# Side-chain replacements in a minibinder against a DUF1428 protein

A histidine on a short helical stretch marked the binding site on the target, a DUF1428 domain-containing protein from Alphaproteobacteria. Around it lay polar side chains, accessible backbone and several methionines. All structures and binding effects described here came from computation, and it would take experiments to confirm them.

Target sequence: MSYVNDSVTPVPSDARDAYVASAKQAWALLAEYGALEISENWGDKVPSGQHTDFLRAVDLRDDETIVFSWVRWPDRDTAERCEAAMQNDHRFGALPMPFDGTRMIYGGFTNLFTARADDTPPR

Starting binder, 89 residues: GREELRKLAEELRKLVDSKDLPPMVGIQFKQMALKAELLVEAKEAGDEEEAAEFFDLFMKAADRVKDYPDKDLRKARRRLRRAAKKVNG

Computed backbone of the complex, before any changes:
Amino acid sequence: MSYVNDSVTPVPSDARDAYVASAKQAWALLAEYGALEISENWGDKVPSGQHTDFLRAVDLRDDETIVFSWVRWPDRDTAERCEAAMQNDHRFGALPMPFDGTRMIYGGFTNLFTARADDTPPR
Amino acid sequence: GREELRKLAEELRKLVDSKDLPPMVGIQFKQMALKAELLVEAKEAGDEEEAAEFFDLFMKAADRVKDYPDKDLRKARRRLRRAAKKVNG
Repeated sequence: MSYVNDSVTPVPSDARDAYVASAKQAWALLAEYGALEISENWGDKVPSGQHTDFLRAVDLRDDETIVFSWVRWPDRDTAERCEAAMQNDHRFGALPMPFDGTRMIYGGFTNLFTARADDTPPR
Repeated sequence: GREELRKLAEELRKLVDSKDLPPMVGIQFKQMALKAELLVEAKEAGDEEEAAEFFDLFMKAADRVKDYPDKDLRKARRRLRRAAKKVNG
């Protein structure tokens, strides 16, 4: 079963290009460790909620935008090896971080279901 | 010197492991310790270009966590940063 790391990042609204550039550099390393997919998604309509929301989850500031991201791995063990590498491979520490990483949240998730529009069964 | 920098890097790792930190915070502190060790290794090998590179990366990692609100980690960061500057010259 595939495995996904999801994250929510508060990124300065004027740092979108720098964020994307950094994510592309990160992808090269993630792909080396066996990642299958990365997706970086810039907040557009991210509503506040009654109990909680994306904004509160990262203590979003007025000049920041939510970025919702994921990395897909073939399995949990591969994702865990990369997480360990983030502590021990200096190249991860060399990546630009045009955002406050201390407010970023993330976790690991077992994929329960994935469908693509082009997977329509034959008639 | 160099031996002090190594000891402080190891102490930082142990301190990080003893706390329940957000994962990205723990990673940044451990990257700081790793860069300090790589700086010492580069200096011992006489590779001044590599040492300068690792020192710059060390300083960036230290800056990323300078305001994290934990008294023990702030103190450990300051000690390690001071020792790294002495080793770098």

The starting binder met the target with its second and third helices. Binder residues L34, K35, L38 and F54 surrounded the histidine, target H90, while Q31 and R64 of the binder formed hydrogen bonds to the target backbone. Near the beginning of helix 2, binder P23, M24, V25 and I27 covered a patch that included target M86, T102, M104 and Y106. Each variant was made from the best design so far and compared with it, and all replacements were in the binder.

## L38K and A61Q

The variant combining L38K and A61Q was predicted to bind better than the starting design. In helix 2, L38 had rested against target H90, whereas the lysine made no lasting contact at this stage. In helix 3, A61 had made no steady contact, and the longer glutamine just reached target G93.

Nearby, binder K35 gained a hydrogen bond to the backbone of target H90, and binder Q31 and L34 added packing around it, although contacts with target A94, M97 and Y106 were lost. A closer fit around the histidine may explain the gain, but neither replacement could be credited alone. Both were carried forward.

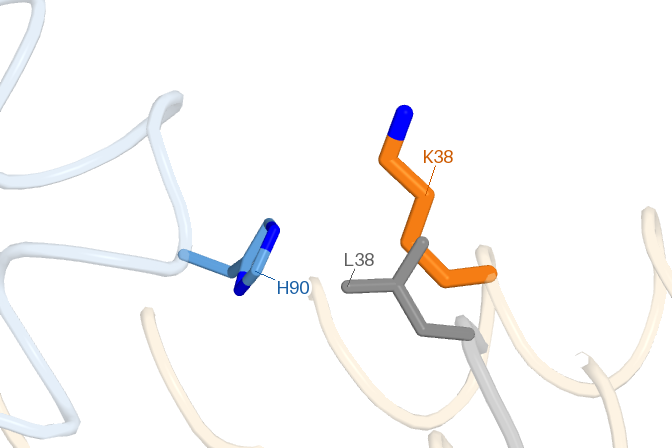
L38K beside target H90, with the old side chain in gray, the new one in orange and the target in blue. Throughout, dashed lines are the polar contacts of just the one model drawn; the text follows the consensus of the predictions, so the two can differ.

## Q31R

Q31R had a large negative predicted effect on binding. From helix 2, Q31 had hydrogen-bonded to the backbone of target M86, D89 and G93 while lying against H90 and G93. With arginine, the binder could not be placed reliably on the target. A glutamine amide both donates and accepts hydrogen bonds, and the longer, charged arginine side chain, which only donates, probably could not fit the same backbone groups. Q31 was retained.

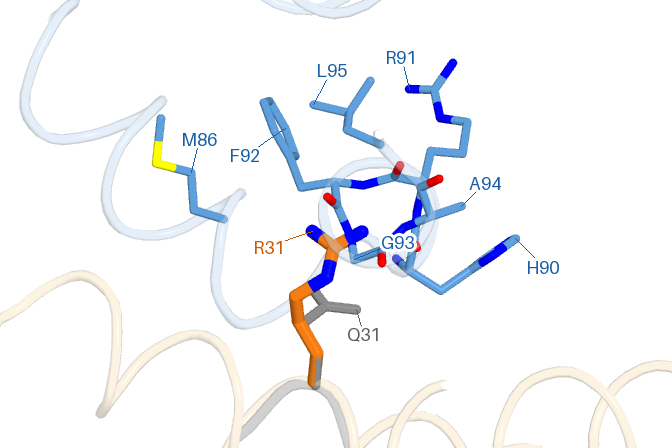
Q31R, with the variant laid onto the earlier design's pose, among target M86, H90, G93 and L95.

## L34Y

The L34Y variant was a poorer predicted binder and was set aside. L34, about a helical turn beyond binder Q31, had nestled against target N88, D89 and H90. The tyrosine variant had no dependable modelled arrangement, so its contacts were unknown. A large, flat ring may have been a poor match for the space that leucine occupied.

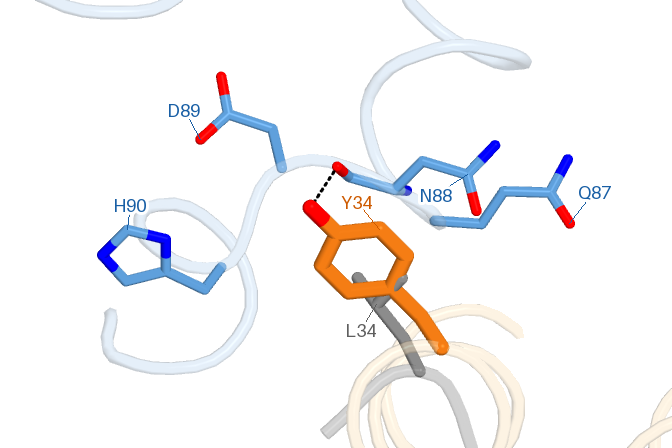
L34Y next to target Q87, N88, D89 and H90.

## Q28H

With Q28H, the design was predicted to bind worse, and the replacement was dropped. Q28 in helix 2 had only grazed target G93 and M97, yet histidine left the binder's placement uncertain. Losing such light contacts hardly explained the result; the rigid, polar ring may itself have been awkward beside the methionine.

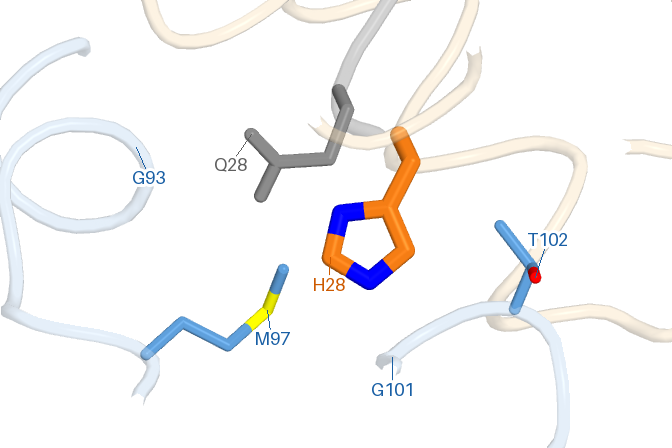
Q28H with target G93, M97, G101 and T102.

## P22A

P22A left predicted binding essentially unchanged. In the loop preceding helix 2, proline had brushed target T102, and alanine settled more fully against it. Meanwhile, neighbouring binder P23 lost its contact with target Y106. The gain and loss may have offset each other, and the best design so far kept P22.

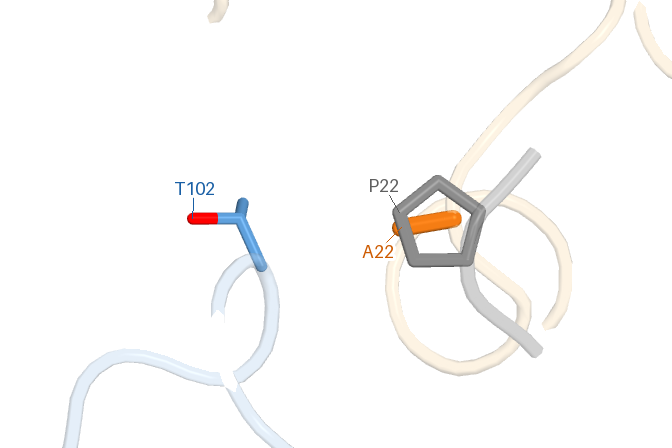
P22A beside target T102.

## Q28I

The predicted effect of Q28I was positive. Where glutamine had skimmed target G93 and M97, isoleucine packed against M97. Helix 3 also adjusted: binder L57 regained target A94, binder R64 regained target M97, and the hydrogen bond to the target G93 backbone passed from binder R64 to Q61.

Methionine offers a flexible, nonpolar surface, which plausibly suited a compact hydrocarbon side chain better than either glutamine or histidine. Q28I joined the best design so far.

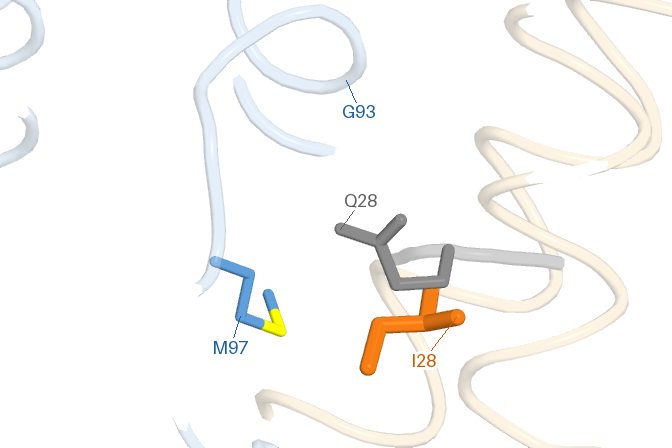
Q28I near target G93 and M97.

## L34N and R64Q

Together, L34N and R64Q gave a far poorer predicted binder, and neither was kept. L34 had covered target N88, D89 and H90, while R64 in helix 3 had bonded to the backbone of target L95 and leaned on M97. No convincing complex emerged for the variant. Asparagine offers less nonpolar surface than leucine, and glutamine has less reach than arginine, so either replacement could have contributed.

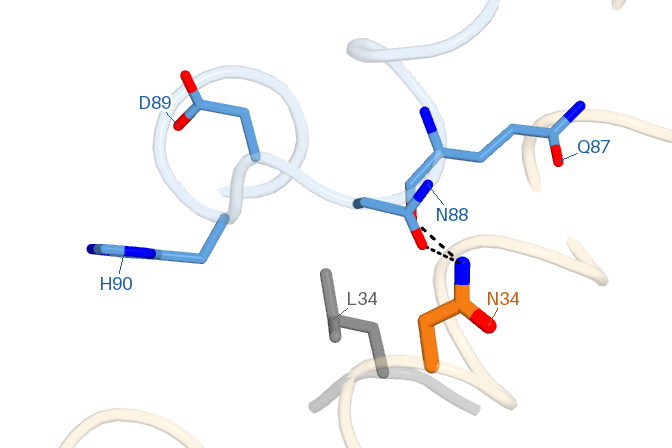
L34N facing target Q87, N88, D89 and H90.

## L34I

The L34I variant was predicted to bind much worse. Leucine's packing against target N88, D89 and H90 gave way to a complex with no well-defined geometry. Isoleucine matches leucine in size and is similarly hydrophobic, but it branches closer to the backbone. The position therefore appeared to depend on side-chain shape as well as nonpolar character. L34 stayed.

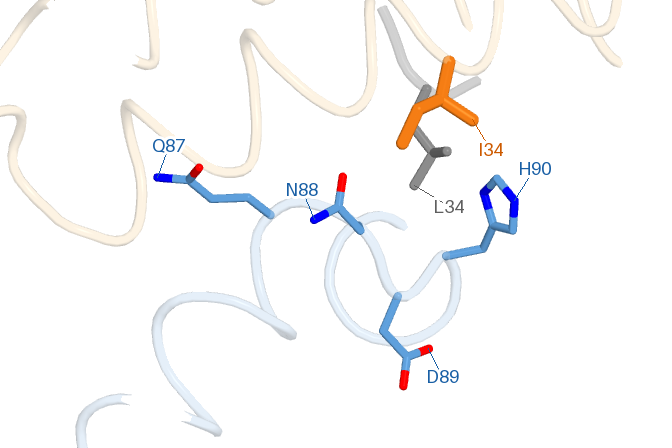
L34I alongside target Q87, N88, D89 and H90.

## L34M and F54L

Pairing L34M with F54L had a strongly negative predicted effect, and the pair was discarded. L34 from helix 2 and F54 from helix 3 had both pressed on target H90, with L34 also touching target N88 and D89. The variant's position on the target could not be established. A flexible methionine and a smaller, nonaromatic leucine may have loosened the enclosure of the histidine, although their separate effects were unresolved.

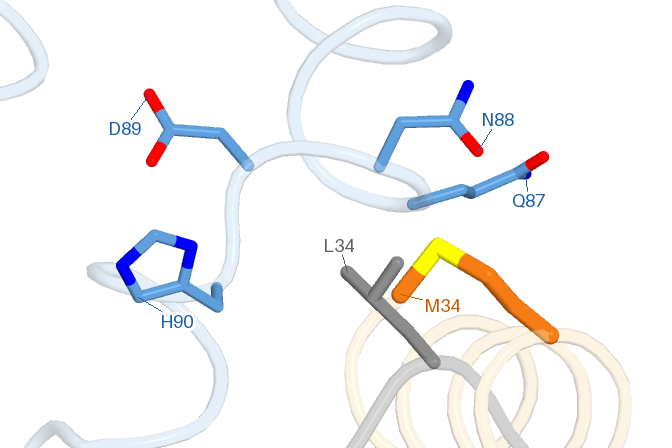
L34M with target Q87, N88, D89 and H90.

## V25M and R64S

The variant carrying V25M and R64S was a much poorer predicted binder. V25, early in helix 2, had contacted target T102, and R64 had reached the backbone of target L95 and packed against M97. The modelled complex was too uncertain to show new contacts. Serine was probably too short to span the same gap, and methionine may have crowded T102, but the loss could not be assigned to either. Neither was adopted.

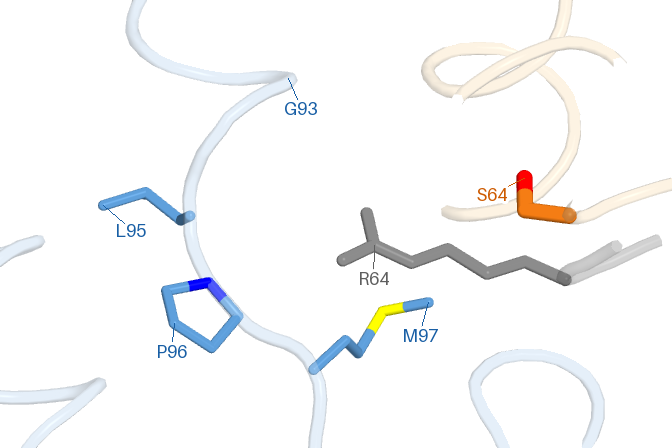
R64S opposite target G93, L95, P96 and M97.

## P23F

P23F produced a better predicted binder. At the start of helix 2, proline had contacted only target Y106. Phenylalanine kept that contact and extended to target E83 and M86, while binder I27 picked up packing against target Q87. The broad aromatic ring probably covered methionine and tyrosine surface that the small proline had left exposed. The replacement was carried forward.

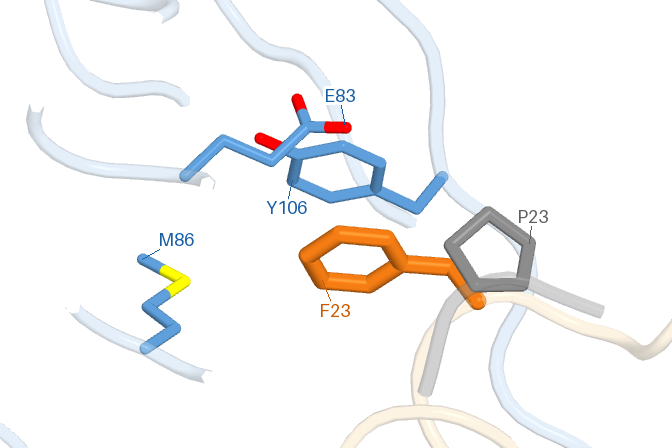
P23F among target E83, M86 and Y106.

## R64Y and N88L

With R64Y and N88L, the binder was predicted to bind worse. Tyrosine gave up arginine's hydrogen bond to the backbone of target L95 and its contact with M97, lying instead against target F99 and D100. Binder K35 also lost touch with target G93. The binder's own position 88, in helix 4, had no stable target contact as either asparagine or leucine.

The move away from L95 and M97 may have been costly, but an indirect effect of N88L could not be excluded. The best design so far was unchanged.

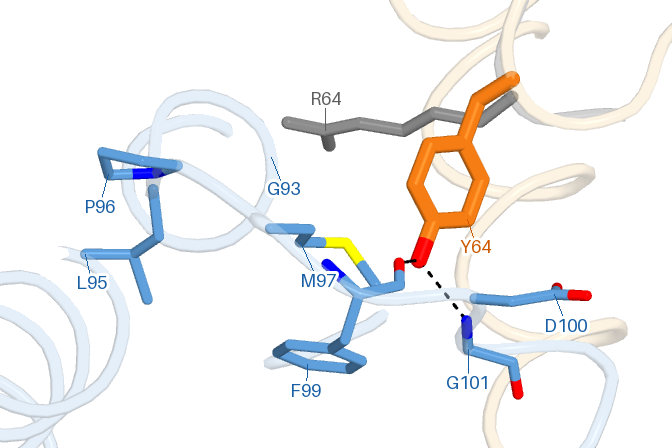
R64Y with target L95, M97, F99, D100 and their neighbours.

## K35L and R64Y

The combination of K35L and R64Y was predicted to bind better, and both were kept. K35 in helix 2 had bonded to the backbone of target H90 and rested on H90 and G93, whereas leucine made only glancing contact with H90. Y64 lost arginine's bond to target L95, but this time it stayed against target M97 and hydrogen-bonded to that residue's backbone.

Tyrosine can offer a ring to a methionine and a hydroxyl to the adjoining backbone. Leucine favors helices and might have steadied helix 2, though its contacts suggested no benefit. Because R64Y appeared in both a poorer and a better predicted binder, and never alone, the gain belonged to the pair.

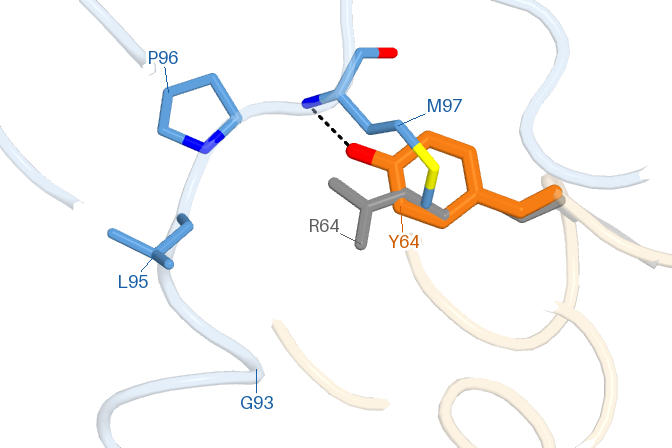
R64Y beside target G93, L95, P96 and M97.

## Q31N

The predicted effect of Q31N was strongly negative. Asparagine still touched target G93, but glutamine's hydrogen bonds to the backbone of target M86, D89 and G93 were gone. The same amide, on a side chain shorter by one methylene group, apparently fell out of reach. Taken with Q31R, this suggested a need for both the length and the chemistry of glutamine, which was retained.

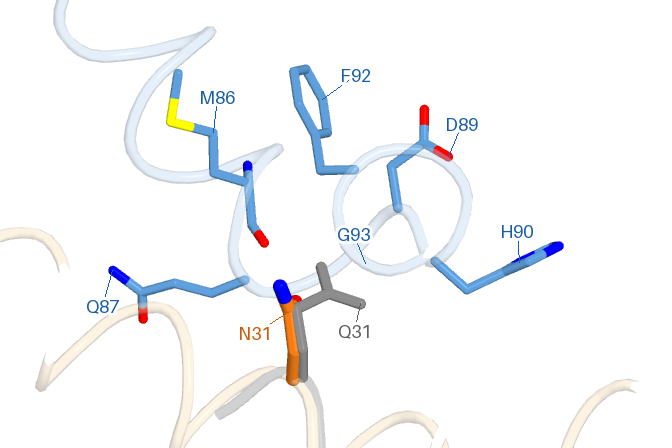
Q31N surrounded by target M86, D89, H90 and G93.

## F54T

F54T made the design a poorer predicted binder and was not kept. The phenylalanine had extended from helix 3 to target H90, while threonine made no persistent contact. Aromatic rings pack well against histidine, and the small polar replacement probably left that side of H90 uncovered.

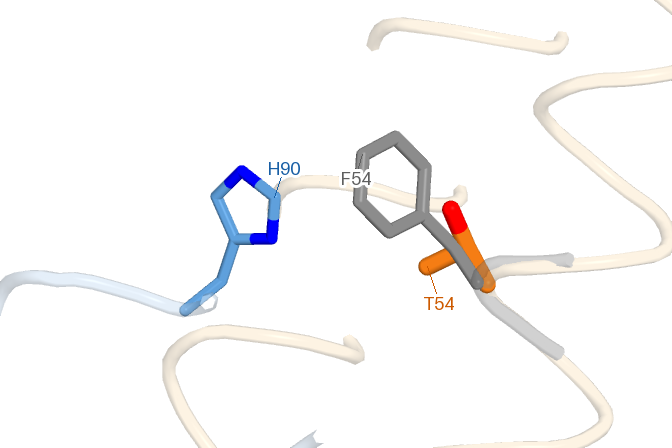
F54T near target H90.

## M24T and Q31R

The variant with M24T and Q31R was predicted to bind far worse and was rejected. By this stage, M24 in helix 2 lay among target M97, G101 and M104, and Q31 still bonded to the backbone of target M86, D89 and G93. No trustworthy binding arrangement was found after the replacements. Q31R alone had been very unfavorable in an earlier design and may have sufficed here, so the effect of the shorter threonine remained unknown.

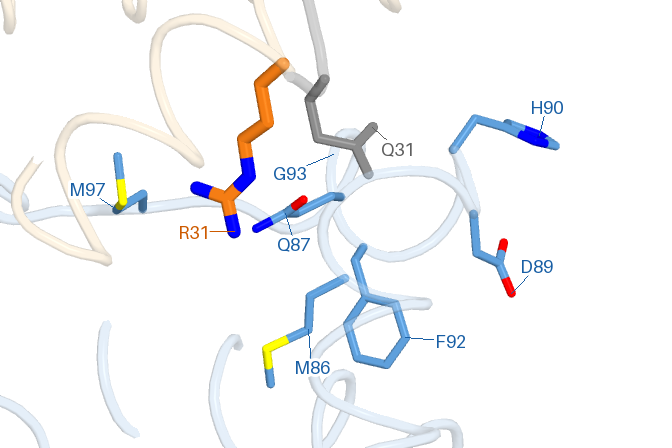
Q31R with target M86, D89, H90, G93 and M97.

## Q61E

Q61E had a negative predicted effect. Q61 in helix 3 had hydrogen-bonded to the backbone of target G93; glutamate remained against G93 without that bond. The two side chains are nearly alike in shape, but a charged carboxylate cannot donate a hydrogen bond. The position probably favored a donor facing a backbone carbonyl, and Q61 was kept.

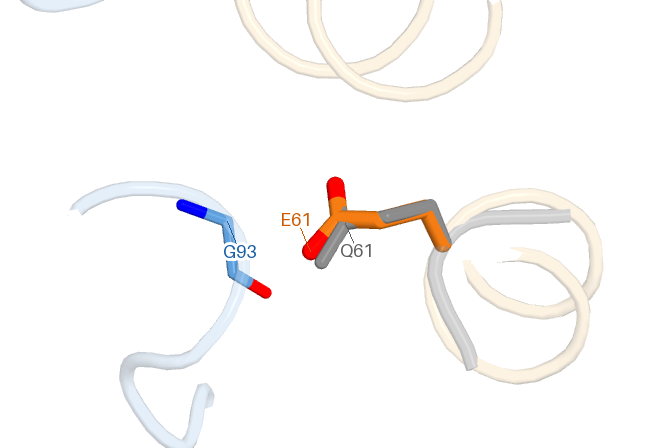
Q61E beside target G93.

## The design with P23F, Q28I, K35L, L38K, A61Q and R64Y

The best design overall was the variant that added K35L and R64Y to the earlier L38K, A61Q, Q28I and P23F. It was predicted to bind far better than the starting design, and its interface was modelled with confidence.

Final sequence: GREELRKLAEELRKLVDSKDLPFMVGIIFKQMALLAEKLVEAKEAGDEEEAAEFFDLFMKQADYVKDYPDKDLRKARRRLRRAAKKVNG

In this complex, binder K38 lay against target H90, binder K30 hydrogen-bonded to target Q87, and binder I27 and L57 contacted target M86 and A94, respectively. Target T102 was met by binder V25 and by Y68 from a binder loop.

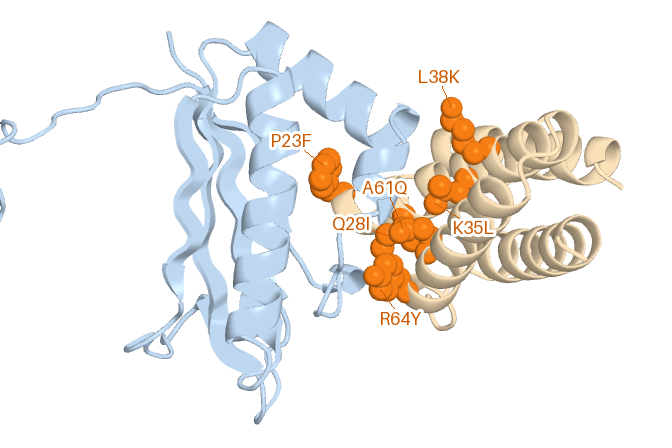
The whole final complex, with the target in pale blue, the binder in pale orange and the side chains that differ from the start as orange spheres.

## What the target wanted from a binder

The predictions favored polar side chains that could reach the target backbone precisely. Binder position 31 called for glutamine, facing target M86, D89 and G93, and another glutamine at binder position 61 engaged G93. Around target H90, the preferred binder residues were leucine at 34 and an aromatic phenylalanine at 54.

Near the target methionines, the predictions favored nonpolar surface: phenylalanine at binder position 23 against target M86 and Y106, and isoleucine at binder position 28 against target M97. Tyrosine at binder position 64 also suited M97, although it was favored only in combination with leucine at 35.

The binder replacements to avoid, on these predictions, were arginine or asparagine at 31, isoleucine or tyrosine at 34, histidine at 28, threonine at 54 and glutamate at 61. Shorter side chains at 64 were also suspect, though they were tried only alongside other replacements. Close chemical resemblance offered little protection at positions 31, 34 and 61, where a change in length, branching or hydrogen-bond donation was enough to weaken predicted binding.